Stepwise Replacement in a Nanobody Against a DUF1858 Domain-Containing Protein

The target is a DUF1858 domain-containing protein from Paenibacillus, possibly one domain of it: MNKTLDLTKTVFDLCATDPEIIRIMQSLGFEQIANPVLLNTAGRIMTIPRGAKARGIDMDVIMDTFEREGYHVIGKEGNRNE

The starting nanobody, like the target, is numbered sequentially along the chain: QVQLVETGGGLVQPGGSLRLSCTASGFTISNKPGTWYRQAPGKQRELVAVIHGKGGNENYTDSVRGRFTISRDNTKNMVYLQMNSLKPEDTAVYYCNVPNNKSWGQGTQVTVSS

Predicted starting complex, target first:
């Protein structure tokens, strides 16, 4: 089964479509992600890279962990066409 | 060349304790992130604990939180997993790794007999 983690999406959008992301993110140091109030507020504007930077959590560890869980990680680098 | 060797596994009764060691060679682990995974028979390998690089923050999967402690000793180039209050469901082969290393070691067997 191919699972996709799009790093350009908000934390809310990711968790709404795949609740397993909540469990994995908690194990990586995003303990507040399971709080539904915060997920529905701050989580609607937060992305994983921004949250990781703000908390000093290694983005390499996050991406590696999701890849080992079977995720295809996309959106790692900005491909912005405007 | 990067190698990670797991030691310290064994047979223990429920409620017992073990300390696993991960010895790094071919690189210096100082301030680098480290991870422990486990794989029980018939199950997928799962993340157990992580110690992030700078700052040394530690995080755990829910099933081991409060019972397991990940740590490192940079002077010995090692990462540890202290496992307390062991339960039969902790029975697995335990592996350590670092980000972007696609090779797994042999792991160390932990067996908690009921």
């Amino acid at each position: 089964m191919n699972k996709t983690l799009d790093l350009t999406k908000t934390v809310f959008d990711l968790c709404a479509t795949d609740p397993e992301i909540i469990r994995i993110m908690q194990s990586l140091g995003f303990e507040q992600i399971a709080n539904p109030v915060l997920l529905n507020t701050a989580g609607r504007i937060m992305t994983i890279p921004r949250g990781a930077k703000a908390r000093g959590i290694d983005m390499d560890v996050i991406m590696d962990t999701f890849e080992r869980e079977g995720y295809h990680v996309i959106g790692k680098e900005g491909n912005r066409n405007e | 060349q990067v190698q990670l060797v797991e030691t310290g596994g064994g047979l223990v009764q429920p409620g017992g304790s073990l300390r696993l060691s991960c010895t790094a060679s071919g690189f210096t682990i100082s301030n680098k992130p480290g991870t422990w995974y486990r794989q029980a028979p018939g199950k997928q390998r799962e993340l157990v604990a992580v110690i992030h690089g700078k700052g040394g923050n530690e995080n755990y999967t829910d099933s081991v939180r409060g019972r397991f402690t990940i740590s490192r000793d940079n002077t010995k180039n090692m990462v540890y997993l202290q496992m307390n209050s062991l339960k039969p469901e902790d029975t697995a082969v335990y592996y350590c790794n670092v980000p972007n290393n696609k090779s797994w070691g042999q792991g160390t067997q932990v067996t908690v007999s009921s």

Nothing here is measured in a laboratory: the structures are computed, and each effect is called from how a structure prediction model rates the interface.

1. The starting nanobody serves as the first baseline, and the first design makes a single replacement in its CDR1, P33H. In the baseline, the binder's Pro33 packs against Asp58 and Val61 of the target. In this design, P33H is predicted to render the binder less sticky toward the target, by a plain margin, so the baseline stands. The model gives His33 no trustworthy position. Histidine is larger than proline, and may be too bulky to sit closely here.

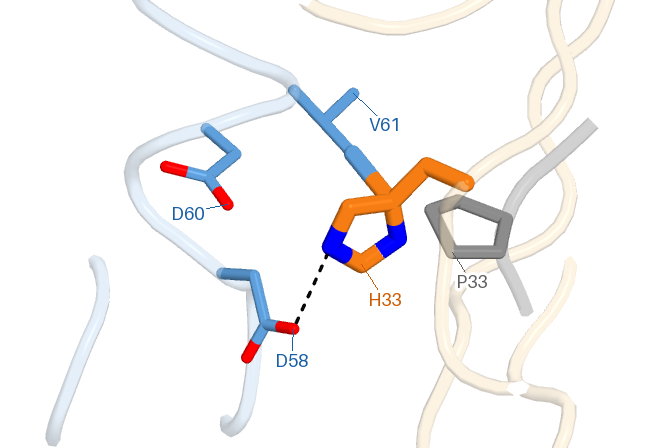
Close-up of P33H beside target residues Asp58, Asp60 and Val61, with the old side chain in gray, the new one in orange and the target in blue. Here and below, any dashes link polar atoms that lie close in one sampled model; the text follows the consensus of the predictions, so the two can differ.

2. The second design combines P33D/G53F/N59D/P99D. Besides Pro33, this alters two CDR2 residues, Gly53, whose backbone hydrogen-bonds to the target's Asp58, and Asn59, which packs on Leu28 and Gly29, and one CDR3 residue, Pro99, which packs on Asp60, Val61 and Asp64. For this variant, predicted affinity for the target falls far below that of the baseline, which is kept. None of the four new residues is placed with confidence. Asp33 and Asp99 probably bring negative charge towards target aspartates, although the four effects cannot be separated.

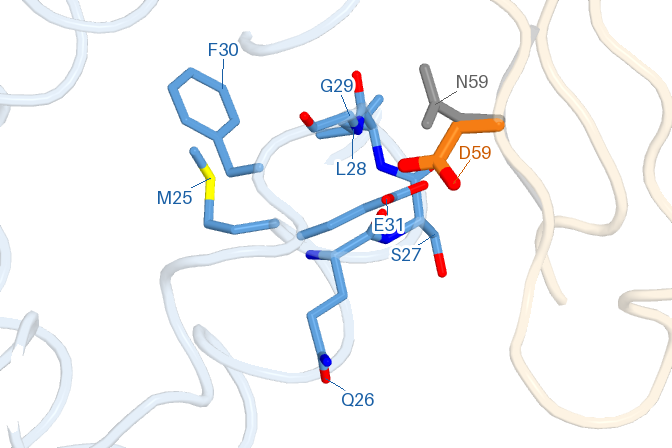
Close-up of N59D, laid onto the earlier design's pose, near target residues Met25 to Glu31.

3. The third design pairs two CDR2 replacements, H52Y/E58K. The binder's His52 hydrogen-bonds through its side chain to the backbone of the target's Leu28 and packs on Ile57 and Val61, whereas Glu58 has no steady contact with the target. It is the H52Y/E58K variant whose binding is assessed here, and that binding is predicted to be much weaker than that of the baseline, which again stands. Neither Tyr52 nor Lys58 settles into a dependable position, so the contacts do not explain the fall or show which replacement causes it.

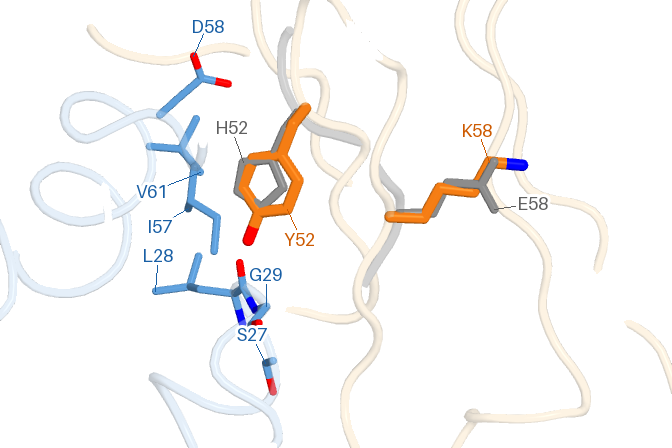
Close-up of H52Y/E58K, laid onto the earlier design's pose, near target residues Ser27, Leu28, Gly29, Ile57, Asp58 and Val61.

4. The fourth design returns to CDR1 with P33G/G34I. Pro33 packs on the target's Asp58 and Val61, and its neighbour Gly34 makes no steady contact. Predicted binding affinity following P33G/G34I turns out plainly higher, and both replacements enter the baseline. The backbone of Gly33 now hydrogen-bonds to Asp58, while Ile34 still touches nothing steadily. Elsewhere, His52 packs on Asp58, Asn59 packs on Ser27 and Asn97 hydrogen-bonds to Arg68, at the cost of the Arg65 salt bridge with Glu31 and the Val98 backbone hydrogen bond to Arg68. Glycine's lack of a side chain may allow the closer approach to Asp58, but the two replacements are not tested apart.

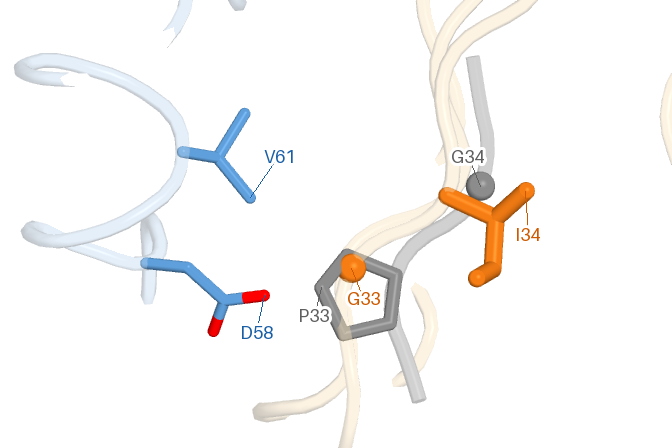
Close-up of P33G/G34I beside target residues Asp58 and Val61.

5. The fifth design changes a neighbouring CDR1 residue, K32A. In the baseline, the binder's Lys32 makes only marginal contact with the target's Asp58. In this design, K32A is predicted to render the binder less sticky toward the target, again by a plain margin, and the baseline is unchanged. Ala32 has no well-defined position in the model. A likely reason is the loss of a positive charge close to the negatively charged Asp58.

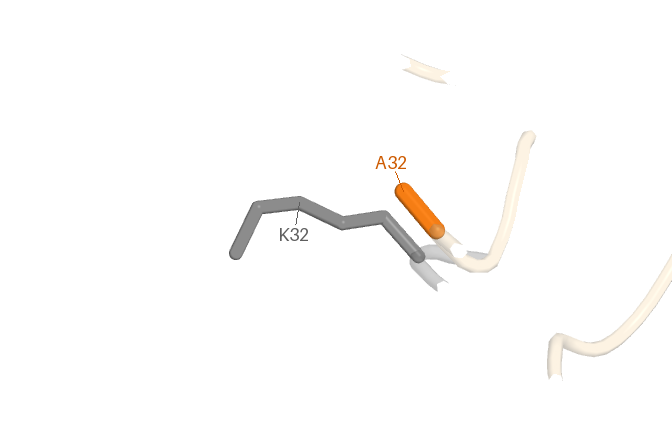
Close-up of K32A, with no target residue close enough to be drawn.

6. The sixth design makes one replacement in CDR3, P99N. The binder's Pro99 packs on Asp60, Val61 and Asp64 of the target. For the P99N variant, predicted affinity relative to the baseline falls by a large margin, and Pro99 is retained. The model does not place Asn99 reliably. Asparagine is more polar than proline, and probably makes a poorer partner for the nonpolar Val61.

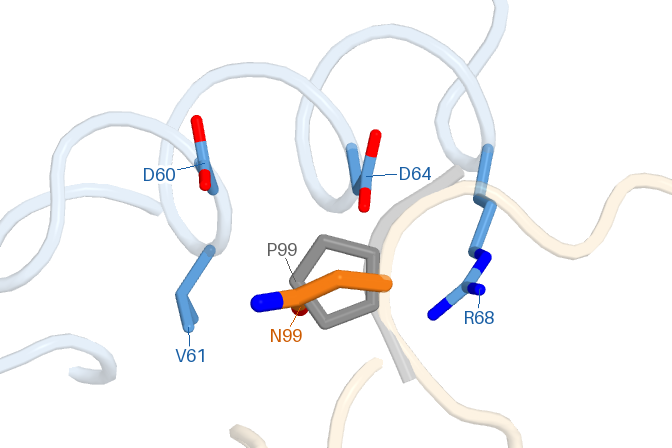
Close-up of P99N beside target residues Asp60, Val61, Asp64 and Arg68.

7. The seventh design adds back a small side chain at position 33, G33A. Gly33 of the baseline forms a backbone hydrogen bond to the target's Asp58. It is the G33A variant whose binding is assessed here, and that binding is predicted to be weaker than that of the baseline, which keeps its glycine. Ala33 packs on Val61 instead of bonding to Asp58. The backbone of Val98 regains a hydrogen bond to Arg68, but His52 loses its side-chain hydrogen bond to the backbone of Asp58 and its packing on Asp58 and Val61. Even a methyl group may be too large for the closest approach at this point.

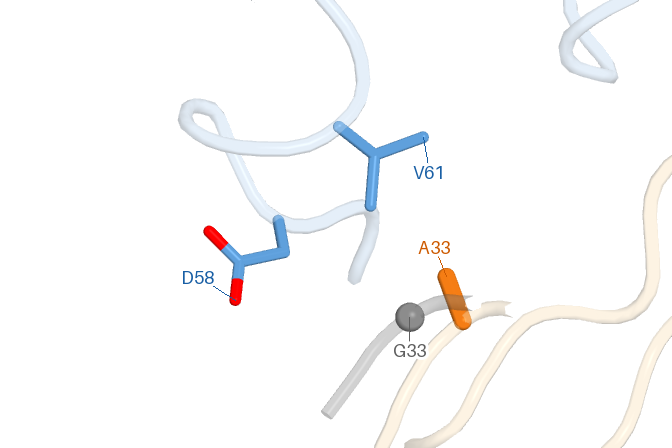
Close-up of G33A beside target residues Asp58 and Val61.

8. The eighth design places a long, positively charged side chain in CDR2, G53K. The backbone of the binder's Gly53 hydrogen-bonds to the target's Asp58. Predicted binding affinity following G53K turns out plainly higher, and Lys53 joins the baseline. It keeps the backbone hydrogen bond and also packs on Asp58. Leu47 now packs on Leu28, His52 hydrogen-bonds to Asp58 and Asn97 to Asp64, while Asn97 no longer packs on Arg68 and the Lys102 salt bridge with Glu67 is lost. The attraction between lysine's positive charge and the negative Asp58 probably contributes.

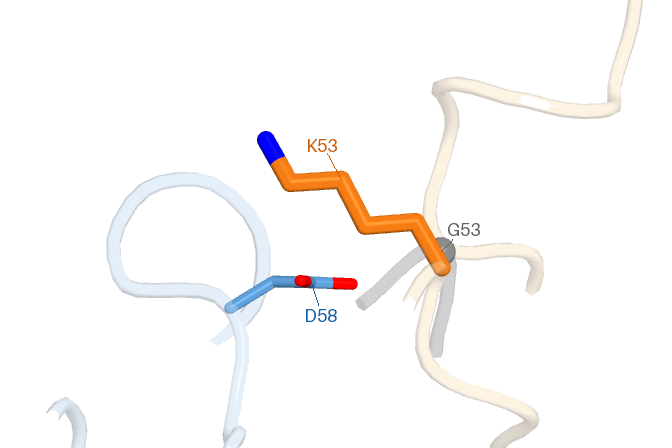
Close-up of G53K beside target residue Asp58.

9. The ninth design joins a CDR2 and a CDR3 replacement, N57D/P99R. The side chain of the binder's Asn57 hydrogen-bonds to the backbone of the target's Arg55 and Gly56, and Pro99 packs on Asp60, Val61 and Asp64. In this design, N57D/P99R is predicted to render the binder far less sticky toward the target, and neither replacement is kept. Both new residues lack a confident placement. Arginine's charge should suit the nearby aspartates, so charge alone does not appear to make up for what is lost, though the pair leaves the cause open.

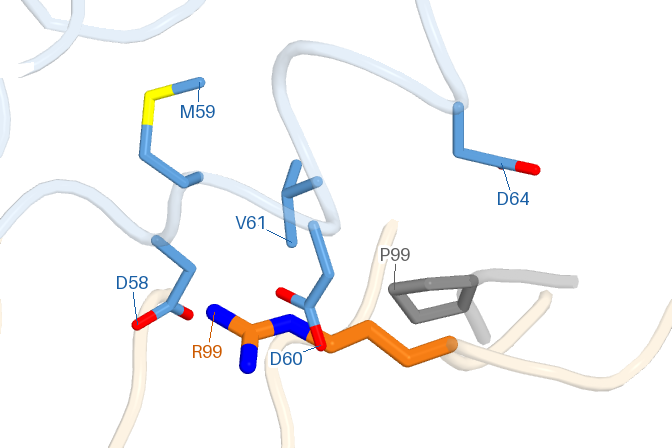
Close-up of P99R, laid onto the earlier design's pose, near target residues Asp58, Met59, Asp60, Val61 and Asp64.

10. The tenth design removes the side chain at position 99 altogether, P99G. As before, the binder's Pro99 packs on the target's Asp60, Val61 and Asp64. For the P99G variant, predicted affinity relative to the baseline falls sharply, and proline stays. Gly99 cannot be positioned with confidence. Glycine has no side chain to cover Val61, which probably accounts for at least part of the loss.

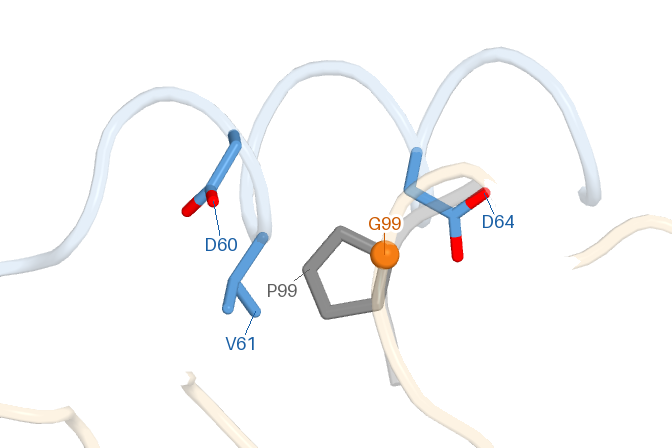
Close-up of P99G beside target residues Asp60, Val61 and Asp64.

11. The eleventh design combines N59L/N100T. In the current baseline, the binder's Asn59 packs on Ser27, Leu28 and Gly29 of the target and hydrogen-bonds to Glu31, while the backbone of Asn100 in CDR3 hydrogen-bonds to Asp64. It is the N59L/N100T variant whose binding is assessed here, and that binding is predicted to be much weaker than that of the baseline, which is retained. Neither new residue has a reliable position. Leucine's side chain cannot replace the hydrogen bond to Glu31, a possible reason, but the share of N100T is unknown.

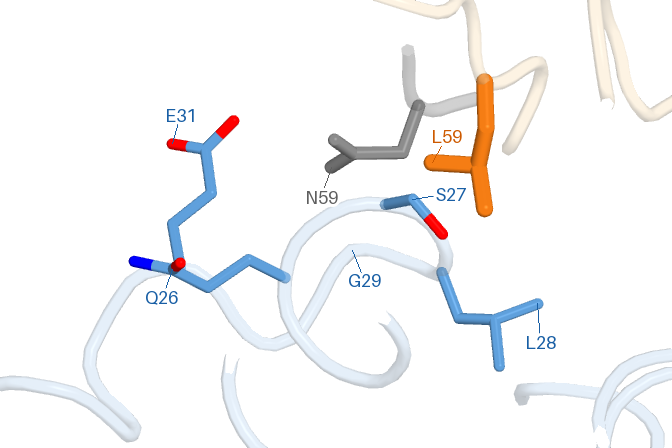
Close-up of N59L beside target residues Gln26, Ser27, Leu28, Gly29 and Glu31.

12. The twelfth design makes four replacements, G33S/T35L/K53S/N57K. The binder's Gly33 lies at the edge of contact with Asp58 and Val61, and Thr35 at the edge of contact with Val61. Lys53 packs on Asp58 and bonds to it through its backbone, and Asn57 hydrogen-bonds to the backbone of Arg55 and Gly56. Predicted binding affinity following the four replacements turns out plainly lower, and none is carried forward. Ser33 and Leu35 still touch the target only lightly, Leu35 now reaching Thr65 as well. Ser53 hydrogen-bonds to Asp58, Lys57 merely grazes Arg55, and Tyr37 gains a hydrogen bond to Arg68, but His52 loses its contacts with Asp58. Lys57 probably suits this spot poorly, since it brings a positive charge towards Arg55, although no single replacement can be blamed.

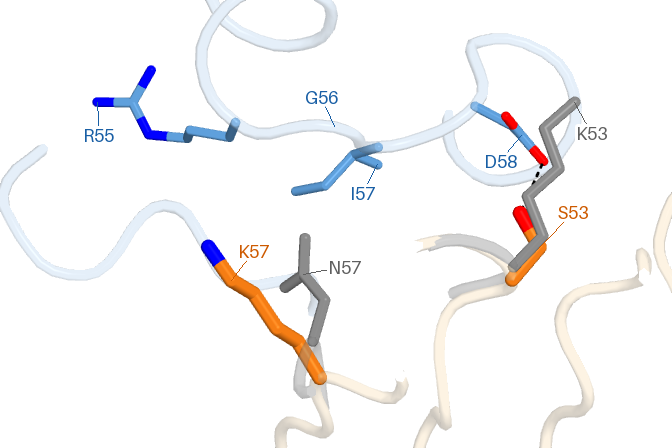
Close-up of N57K/K53S beside target residues Arg55, Gly56, Ile57 and Asp58.

13. The thirteenth design pairs H52N/P99A. The binder's His52 packs on Ile57, Asp58 and Val61 and hydrogen-bonds to Asp58 and to the backbone of Leu28 and Asp58, while Pro99 packs on Asp60, Val61 and Asp64. In this design, H52N/P99A is predicted to render the binder far less sticky toward the target, and the baseline holds. The model places neither Asn52 nor Ala99 securely. Both new side chains are smaller than the old ones and probably cover less of the target, but their effects are not separated.

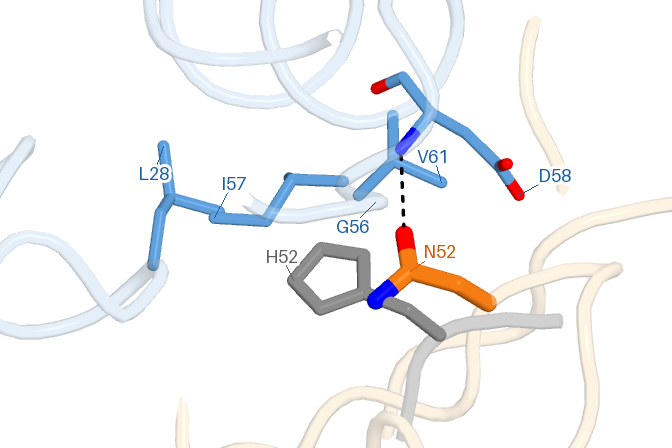
Close-up of H52N beside target residues Leu28, Gly56, Ile57, Asp58 and Val61.

14. The fourteenth design makes a conservative CDR2 replacement, V50I. The binder's Val50 packs on the target's Leu28. For the V50I variant, predicted affinity relative to the baseline falls by a large margin, and valine remains. Ile50 still packs on Leu28. Asn59 gains side-chain hydrogen bonds to the backbone of Gln26 and Ser27 but loses the one to Glu31, and Leu47 no longer packs on Leu28. These modest exchanges do not explain so large a drop.

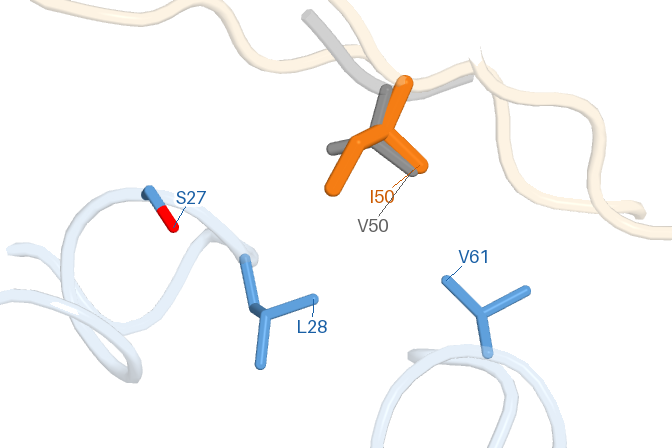
Close-up of V50I beside target residues Ser27, Leu28 and Val61.

15. The fifteenth design combines K32L/V50Y. The binder's Lys32 makes a marginal contact with the target's Asp58, and Val50 packs on Leu28. It is the K32L/V50Y variant whose binding is assessed here, and that binding is predicted to be much weaker than that of the baseline, which is kept. Neither Leu32 nor Tyr50 is placed dependably. Tyrosine is much larger than valine and may not fit at position 50, while K32L also removes a positive charge; the two effects remain entangled.

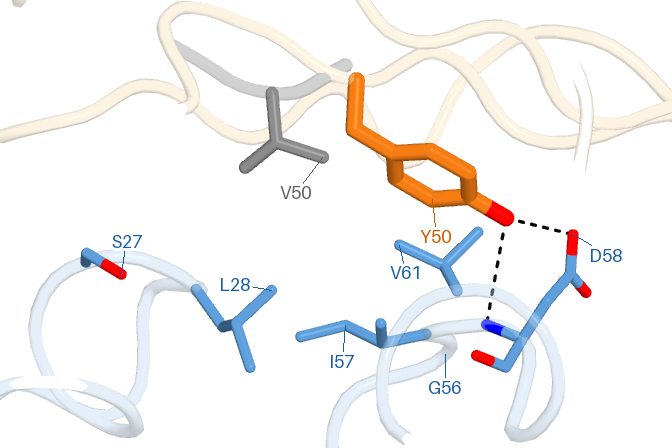
Close-up of V50Y beside target residues Ser27, Leu28, Gly56, Ile57, Asp58 and Val61.

16. The sixteenth design makes four replacements, S30K/T35L/H52Y/K53R. The binder's Ser30 has no steady contact and Thr35 only grazes Val61. His52 packs on Ile57, Asp58 and Val61 and hydrogen-bonds around Leu28 and Asp58, and Lys53 packs on and bonds to Asp58. Predicted binding affinity following the four replacements turns out plainly higher, and all four enter the baseline. Leu35 now packs on Val61. Tyr52 keeps its packing and the hydrogen bond to the backbone of Leu28, and Arg53 adds salt bridges with Asp58 and Asp60. Asn59 bonds to the backbone of Gln26 and Ser27, and Val98 through its own backbone to Arg68, while Leu47 and Val50 lose their packing on Leu28 and Asn59 its packing on Ser27. Arginine's charge probably helps, but the gain belongs to the group. Lys30 still lacks a steady contact.

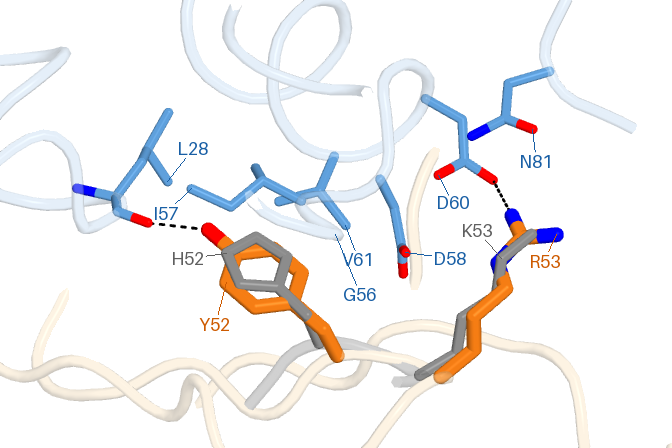
Close-up of H52Y/K53R beside target residues Leu28, Gly56, Ile57, Asp58, Asp60, Val61 and Asn81.

17. The seventeenth design reverses one of these replacements, L35T. In the new baseline, the binder's Leu35 packs on the target's Val61. In this design, L35T is predicted to render the binder far less sticky toward the target, and leucine is kept. Thr35 has no confident position. Threonine is smaller and more polar than leucine, and so probably a weaker partner for Val61.

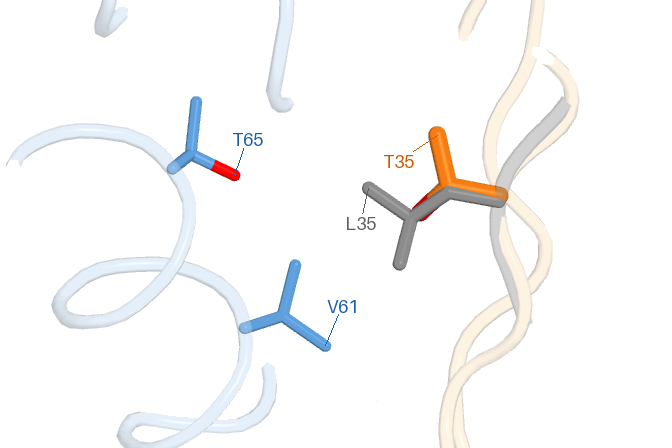
Close-up of L35T, laid onto the earlier design's pose, near target residues Val61 and Thr65.

18. The eighteenth design pairs Y52N/N101S. The binder's Tyr52 packs on Ile57, Asp58 and Val61 and hydrogen-bonds to the backbone of Leu28, and the backbone of Asn101 hydrogen-bonds to Arg68. For the Y52N/N101S variant, predicted affinity relative to the baseline falls by a large margin, and neither replacement is kept. Asn52 still packs on Ile57 and Asp58 and bonds to the backbone of Asp58, but it loses Leu28 and Val61, and Gly33 loses its backbone hydrogen bond to Asp58. Ser101 keeps its bond to Arg68. The smaller, non-aromatic Asn52 is therefore the likelier cause, though not an isolated one.

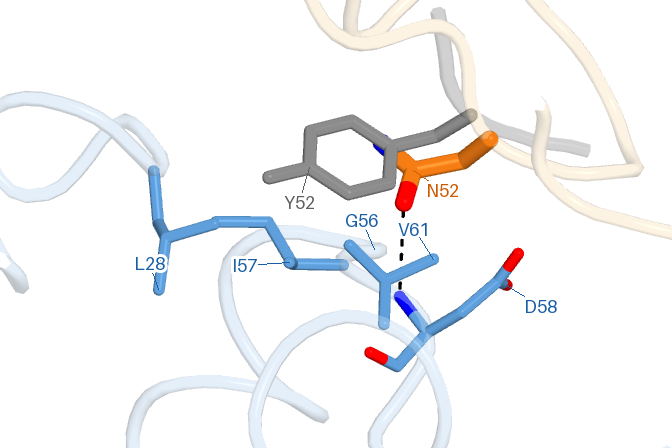
Close-up of Y52N beside target residues Leu28, Gly56, Ile57, Asp58 and Val61.

19. The nineteenth design makes four replacements, V50T/Y52D/R53G/P99L. The binder's Val50 lightly touches Ser27 and Val61, and Tyr52 packs on Ile57, Asp58 and Val61. Arg53 forms salt bridges with Asp58 and Asp60, and Pro99 packs on Asp60, Val61 and Asp64. It is this fourfold variant whose binding is assessed here, and that binding is predicted to be much weaker than that of the baseline, which stands. None of the new residues is placed with confidence. Removing a positive charge and adding a negative one near Asp58 is a probable handicap, but the individual shares are unknown.

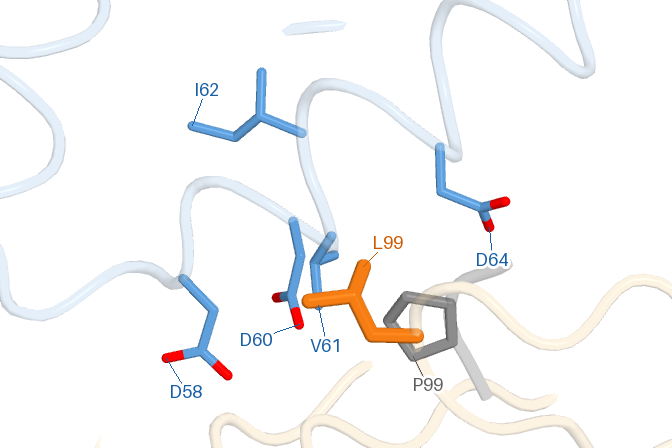
Close-up of P99L, laid onto the earlier design's pose, near target residues Asp58, Asp60, Val61, Ile62 and Asp64.

The best design overall is therefore the sixteenth, which carries S30K/P33G/G34I/T35L/H52Y/G53R relative to the start. It is predicted to bind far better than the starting nanobody, with moderate confidence in the modelled interface: QVQLVETGGGLVQPGGSLRLSCTASGFTIKNKGILWYRQAPGKQRELVAVIYRKGGNENYTDSVRGRFTISRDNTKNMVYLQMNSLKPEDTAVYYCNVPNNKSWGQGTQVTVSS

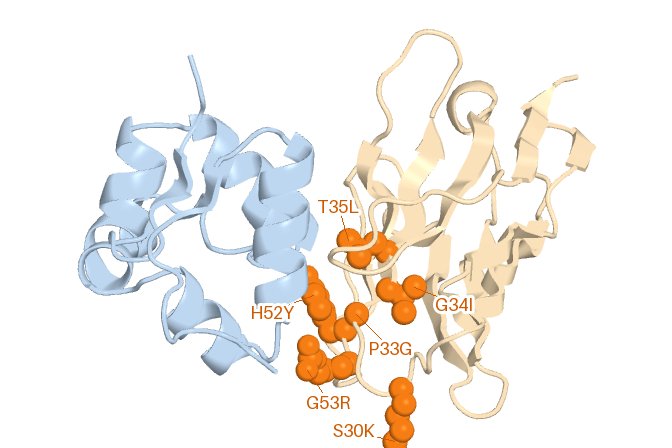
The whole final complex, with the target in pale blue, the binder in pale orange and the side chains that differ from the start as orange spheres.

Taken together, the predictions favor a binder that meets the target's Asp58, Asp60, Val61 and Asp64 with a few well-matched side chains. Position 53 favors positive charge: lysine improves on glycine by itself, and arginine comes with a further gain, though in a group. Position 33 favors glycine, since alanine and histidine each do worse alone. Position 35 favors leucine against Val61 in the final design, where a return to threonine is costly. Position 99 favors proline: asparagine and glycine fail alone, and aspartate, arginine, alanine and leucine fail in combinations. Position 50 favors valine over even isoleucine, for reasons the contacts leave unclear, and Lys32 is worth keeping.

Other preferences are less certain. Tyrosine at position 52 belongs to the best design but also to the poor H52Y/E58K pair, while asparagine and aspartate there appear only in losing combinations. Asn57 and Asn59 offer side-chain hydrogen bonds to the target's backbone, and every replacement tried at either falls short, though always in company. The backbones of Val98, Asn100 and Asn101 bond to Arg68 and Asp64, and Tyr37 and Trp104 pack on Arg68. What the predictions advise against is acidic side chains facing the target's aspartates, bulk at position 33, and any substitute for Pro99.